Tuning a minibinder against a Streptomyces HPt domain

The starting design is a helical minibinder of 69 residues, modelled against an HPt domain-containing protein from Streptomyces acidiscabies.

Starting design: VRRISEEEAERRLARYERLARREGFSRNDAVFLARIARRALARGLSPEEAERRFLRALERLLREERRAR

Target: MYGSMPTPECRVLADGLANARPQDFAERFRQAVTDDFGAVAQLHQLLEAASEWCRAHGDRGSAAELDAVAGRLTDLGEELHLVGDRVQAALARSLTDANGAGPAPALPPPSSPAVTAVAHRSR

This is the structural model for those sequences.
Amino acid sequence: MYGSMPTPECRVLADGLANARPQDFAERFRQAVTDDFGAVAQLHQLLEAASEWCRAHGDRGSAAELDAVAGRLTDLGEELHLVGDRVQAALARSLTDANGAGPAPALPPPSSPAVTAVAHRSR
Amino acid sequence: VRRISEEEAERRLARYERLARREGFSRNDAVFLARIARRALARGLSPEEAERRFLRALERLLREERRAR
């Protein structure tokens, strides 16, 4: 019963992300990557299926390796979830700064763009 | 925020798996669906929201099964 819906090729999904309009990007990222049916969840399902197969055929070592990788994938999935949230926030700010949405933030962009970002760390 | 014990969480997750199996899904699919709720709980969402996400996903797969026929 796996694969109850068609899954677009990864190449197609990547093109959709690269060409997304700014207002659509965060949702497309979530749908493709971190959604409950996204790439992370699907890969996790595959790893668990492979682990169970190994265990059923007496290969507990490979099953344990696959379980460990699935655990790391869970952690990466949570990181990607948080990245998605930050991307959405950054794009919302960018759209406001570009004009149109908010009352004029009449000021020009700050003149020290990336230099202060390098010194992001506060001690 | 309502927190449930790990034991209660595991009982709920097992119930979600059984529900998916009763709907005809494979064991691997049932575990996949239950993991949706597990992830929600791990992110600090309420047990009610975790259940809602599980049920929504289950309904989505059921709908897709009908269309595949």
């Amino acid at each position: 019963m796996y694969g109850s819906m068609p899954t677009p090729e990864c190449r197609v999904l990547a093109d959709g992300l690269a060409n997304a309009r700014p207002q659509d990007f965060a949702e497309r990222f979530r749908q493709a990557v971190t959604d409950d049916f996204g790439a992370v969840a699907q890969l996790h399902q595959l790893l668990e299926a492979a682990s169970e197969w190994c265990r059923a055929h007496g290969d507990r070592g490979s099953a344990a390796e696959l379980d460990a990788v699935a655990g790391r994938l869970t952690d990466l999935g949570e990181e990607l979830h948080l990245v998605g949230d930050r991307v959405q926030a950054a794009l919302a700010r960018s759209l406001t700064d570009a004009n149109g949405a908010g009352p004029a933030p009449a000021l020009p962009p700050p003149s020290s763009p990336a230099v202060t970002a390098v010194a992001h760390r506060s001690r | 925020v309502r927190r449930i014990s790990e034991e209660e969480a595991e009982r709920r997750l097992a119930r979600y798996e059984r529900l998916a199996r009763r709907e005809g899904f494979s064991r691997n699919d049932a575990v996949f669906l239950a993991r949706i709720a597990r992830r929600a709980l791990a992110r600090g969402l309420s047990p009610e929201e975790a259940e809602r996400r599980f049920l929504r996903a289950l309904e989505r797969l059921l709908r897709e099964e009908r269309r595949a026929r």

The binder's second helix makes most of the contacts. Its N28 and D29 hydrogen-bond to target Q45, F32 rests against target F37, A41 and Q45, and I36 lies against target D36. Its R35, R39 and R43 form salt bridges with target E48, D36 and E78, respectively. From the third helix, A57, R60 and L61 gather around target F37.

All structures and binding outcomes here are computed, not measured. Each step changes the reference, meaning the best design so far. Residues belong to the binder unless marked as the target's.

1. Problem: D29E, L33M and R53K are made together. D29 hydrogen-bonds to target Q45, L33 has no steady contact, and R53 grazes target D36. Does the variant at least equal the reference? Solution: Yes, it is predicted to match it, and the reference stays. E29 only brushes target Q45, M33 still makes no steady contact, and K53 forms a salt bridge with target D36. The lost bond and the new bridge may offset each other.

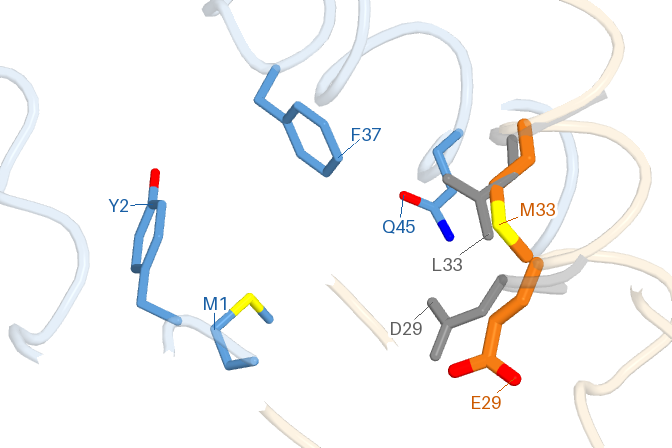
D29E and L33M near target M1, Y2, F37 and Q45, with old side chains gray, new ones orange and target residues blue. Each close-up shows one of several predicted models, with close polar atoms joined by dashes; the discussion ignores those that don't recur across predictions.

2. Problem: R43, on the second helix, lies against target E78 and H81 and pairs with the E78 carboxylate. Is R43F deleterious to binding? Solution: Yes, severely so in the prediction. The model cannot place the variant reliably. Phenylalanine offers bulk but no charge, so losing the salt bridge is a likely cause.

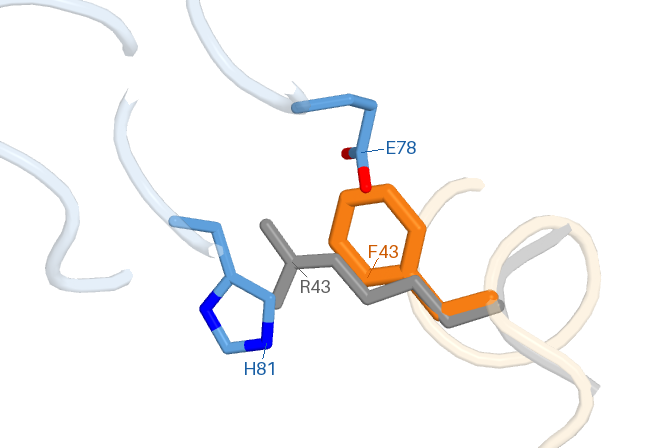
R43F, overlaid on the reference pose, beside target E78 and H81.

3. Problem: R35, midway along that helix, leans on target H44 and bridges to target E48. Is the R35H variant worse at binding than the reference? Solution: Yes, it is predicted to be worse, and its placement is uncertain. Histidine is shorter and mostly uncharged, so it probably cannot sustain the bridge.

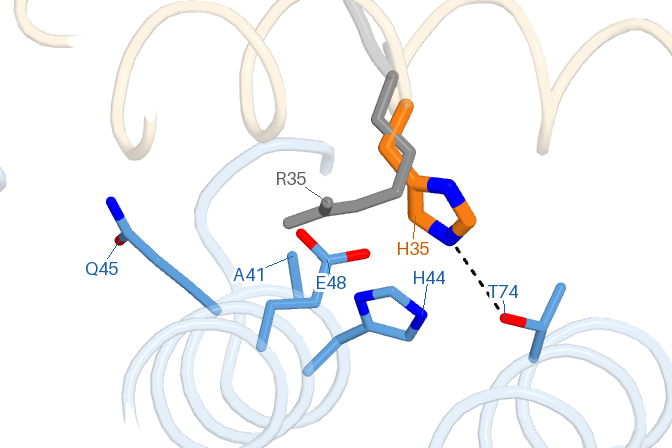
R35H among target A41, H44, Q45, E48 and T74.

4. Problem: R27 grazes target E52, while F32 and L61 both contact target F37. Would R27M, F32Y and L61Q together leave binding unaffected? Solution: No, predicted binding drops sharply, and no dependable pose emerges. A hydroxyl and an amide may be unwelcome in the hydrophobic cluster around target F37, but the three changes cannot be separated.

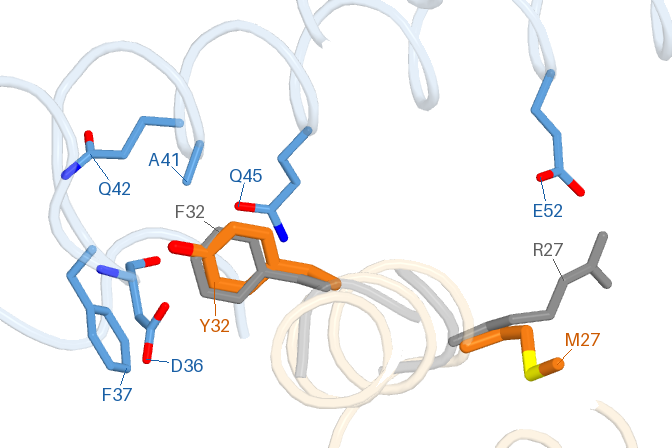
F32Y and R27M, overlaid on the reference pose, with target D36, F37, A41, Q42, Q45 and E52.

5. Problem: R43I replaces the arginine paired with target E78, and R53K replaces the one grazing target D36. Is this a gain or a loss? Solution: A predicted loss. The binder shifts, and I43 hardly reaches target E78 and H81, although K53 bridges to target D36 and R35 gains a hydrogen bond to target H44. Since R53K was part of the neutral step 1, the missing arginine at 43 is the likelier cause.

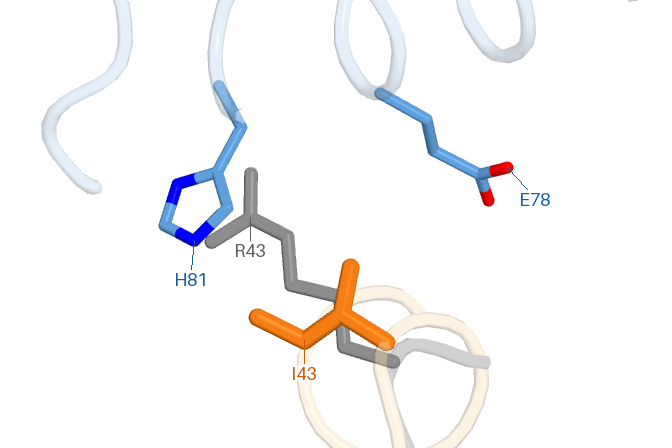
R43I beside target E78 and H81, with the old binder overlaid on the new pose.

6. Problem: R27K and A42R both fall on the second helix, where R27 grazes target E52 and A42 has no steady contact. Keep or toss? Solution: Keep; predicted binding improves, and this variant becomes the reference. The pose shifts, K27 has no steady partner, and R42 just reaches target T74. Such faint contact does not explain the gain, and neither change is tested alone.

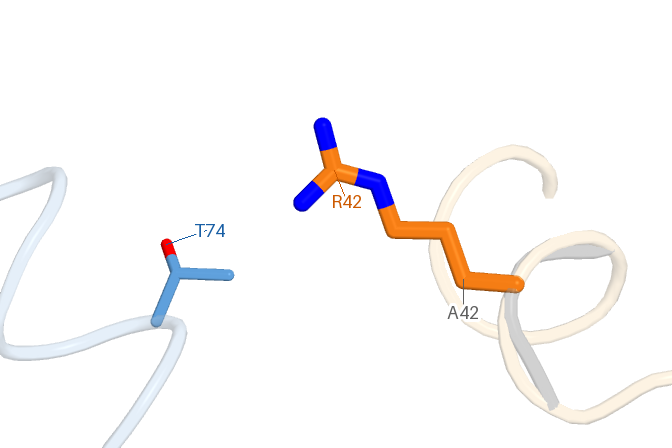
A42R near target T74, with the old binder overlaid on the new pose.

7. Problem: F25 sits in the loop before the second helix, without steady target contact. Does the F25V variant clear the bar set by the reference? Solution: No, it is predicted to fall short. The pose shifts, and V25 has no steady contact either, so the contacts give no explanation. The larger ring may help support the binder's own fold.

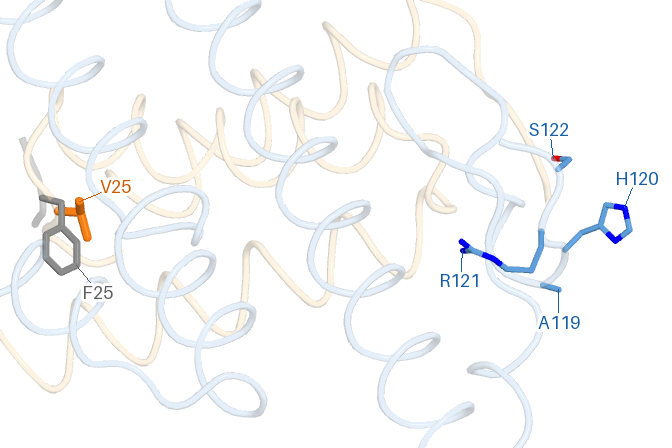
F25V shown with target A119, H120, R121 and S122.

8. Problem: V31, on the second helix, brushes target E48, and R43 bridges to target E78. Is combining V31Y with R43T deleterious? Solution: Yes, the predicted damage is large, and the model finds no trustworthy arrangement. Short, neutral threonine cannot replace the salt bridge, which fits the earlier losses at 43. The tyrosine's share is unknown.

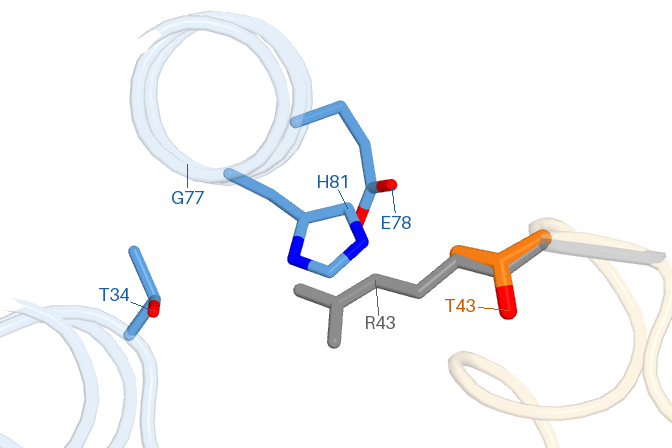
R43T, overlaid on the reference pose, with target T34, G77, E78 and H81.

9. Problem: F32 and L61 flank target F37, while E65, on the third helix, has no steady contact. Is the variant with F32M, L61V and E65D worse than the reference? Solution: Yes, far worse by prediction, with no reliable pose. Methionine and valine are both hydrophobic, so the patch may also need the right size and shape, though no single change is isolated.

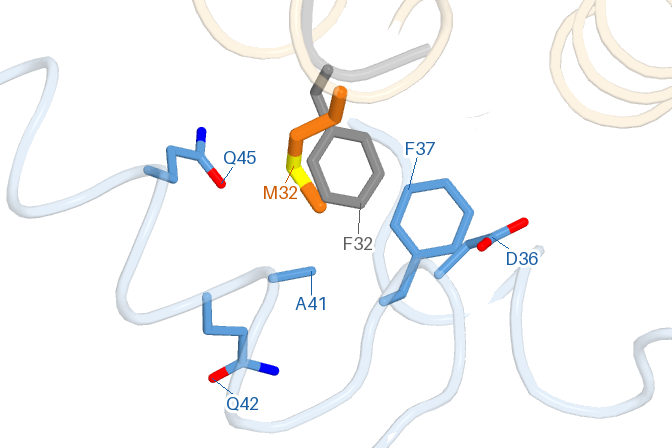
F32M among target D36, F37, A41, Q42 and Q45.

10. Problem: R35, R39 and R43 bridge to target E48, D36 and E78, and R35 also hydrogen-bonds to target H44. Would R35Y, R39K and R43K leave binding unaffected? Solution: No, computed binding falls steeply, and the pose is unresolved. Tyrosine removes one charge. The lysines keep theirs but lack arginine's broad hydrogen-bonding head, which may add to the loss.

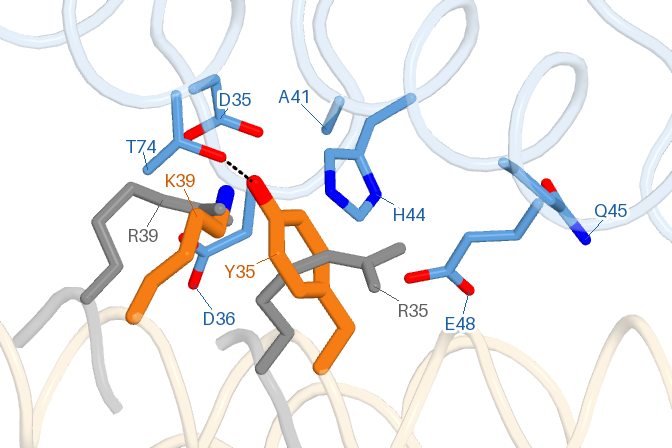
R35Y and R39K with target D35, D36, A41, H44, Q45, E48 and T74.

11. Problem: S26W changes a loop residue with no steady contact, and F32Q changes the ring resting on target F37, A41 and Q45. Is the pair a gain or a loss? Solution: A large predicted loss, with no convincing placement. Glutamine probably covers this patch less well than phenylalanine, though the bulky tryptophan could also disturb the loop.

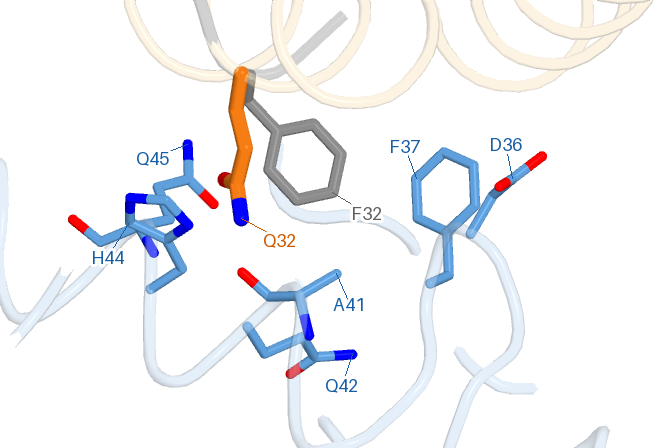
F32Q, overlaid on the reference pose, with target D36, F37, A41, Q42, H44 and Q45.

12. Problem: G24L, R35E and E65T are made together. G24, in the loop, and E65 lack steady contacts, while R35 engages target H44 and E48. Keep or toss? Solution: Toss; predicted binding worsens greatly, and the model cannot settle on a pose. E35 would face target E48 with a like charge, a plausible source of repulsion. Losing the flexible glycine may also matter.

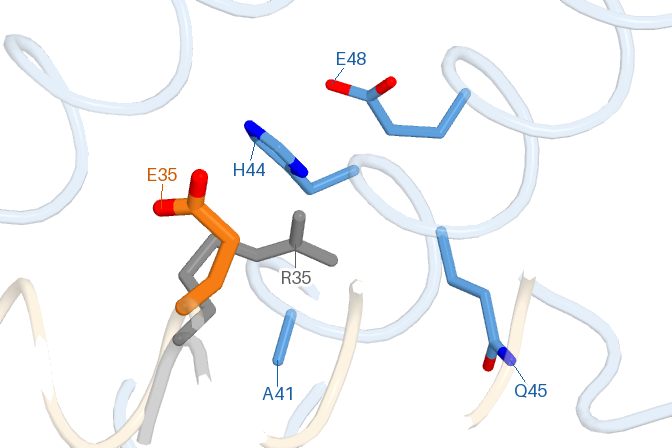
R35E among target A41, H44, Q45 and E48.

13. Problem: R35Y replaces the partner of target H44 and E48, and E65A replaces a residue without steady contact. Is the variant at least as good as the reference? Solution: No, it falls short in the prediction. The binder shifts, and Y35 settles against target A41, H44 and T74. R39 gains hydrogen bonds to the backbone of target T34 and D35, and R43 to that of target T34. These apparently do not repay the lost bridge to target E48, consistent with the other replacements of R35.

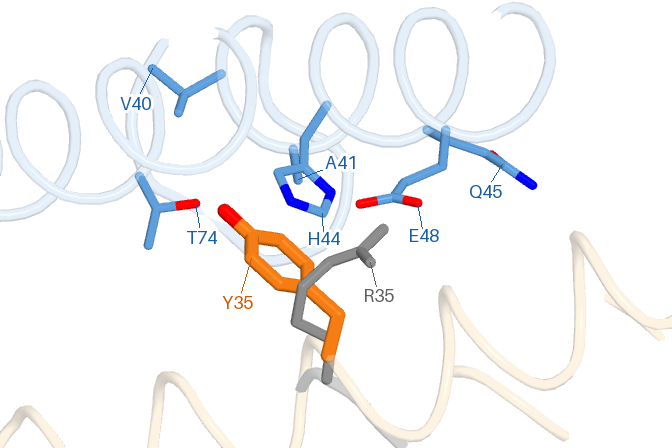
R35Y among target V40, A41, H44, Q45, E48 and T74.

14. Problem: V31 makes only glancing contact with target E48. Is V31R deleterious to binding? Solution: No, it is predicted to be advantageous, and the variant becomes the reference. R31 forms a salt bridge with target E48. A long, positive side chain probably reaches and complements a carboxylate that valine could only graze.

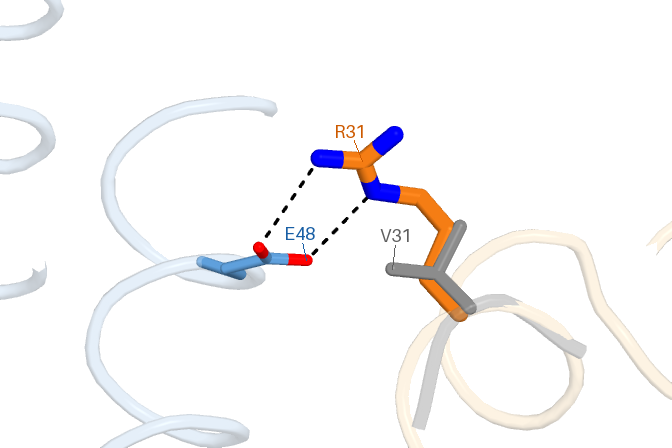
V31R beside target E48.

15. Problem: K27 and R56 have no steady contacts, and A57, on the third helix, rests against target F37. Is the variant with K27R, R56A and A57G worse than the reference? Solution: No, it is predicted to be better and becomes the reference. The pose shifts, and the restored R27 now bridges to target E52. A56 has no steady contact, and G57 only skims target F37. The bridge may help, as may extra room near that ring, but the credit cannot be assigned.

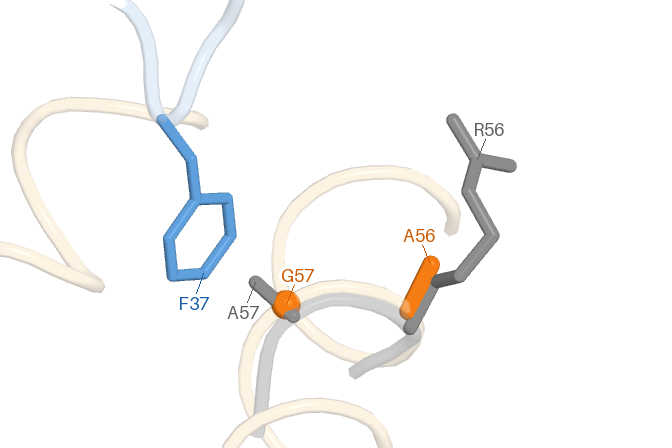
A57G and R56A near target F37.

16. Problem: F32 covers target F37, A41 and Q45, and R43 contacts target E78 and H81. Would F32I with R43Q leave binding unaffected? Solution: No, predicted binding drops heavily, and no pose is dependable. Isoleucine lacks the flat ring and glutamine lacks the charge; either or both could be responsible.

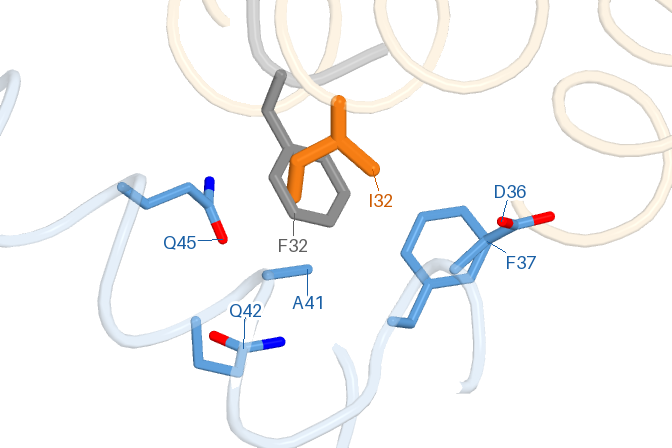
F32I among target D36, F37, A41, Q42 and Q45.

The best design is the reference from step 15. It carries V31R, A42R, R56A and A57G, with position 27 back to arginine. It is predicted to bind far better than the start, and its interface is modelled with confidence.

Final design: VRRISEEEAERRLARYERLARREGFSRNDARFLARIARRALRRGLSPEEAERRFLAGLERLLREERRAR

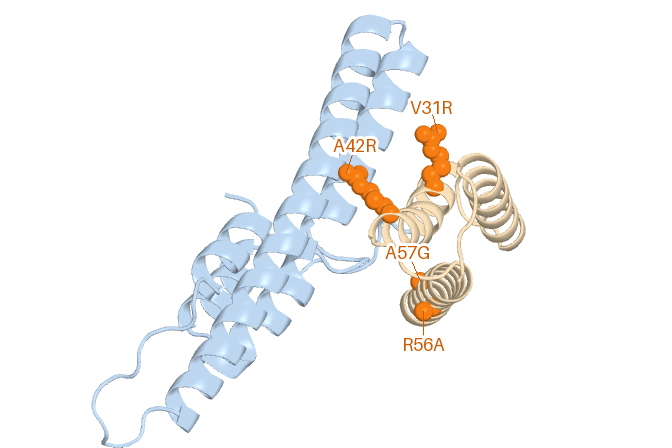
The final complex, with the target pale blue, the binder pale orange and side chains that differ from the start as orange spheres.

The predictions favor a second helix that presents arginines to the target's acidic residues. In the final model, R27 pairs with target E52, R31 and R35 with target E48, R39 with target D36, R42 with target D75, and R43 with target E78. Single changes support arginine at 31, 35 and 43 most directly.

They also favor keeping F32 and L61 around target F37, alongside R60, although those two were only ever replaced in combination with other changes. N28 and D29 supply hydrogen bonds to target Q45, I36 lies against target D36, and E64 and E65 contact target M5 and M1. Small side chains are accommodated at 56 and 57.

The predictions argue against neutral or acidic residues at 35, uncharged residues at 43, and shrinking F25 to valine, even though that loop residue has no steady contact with the target.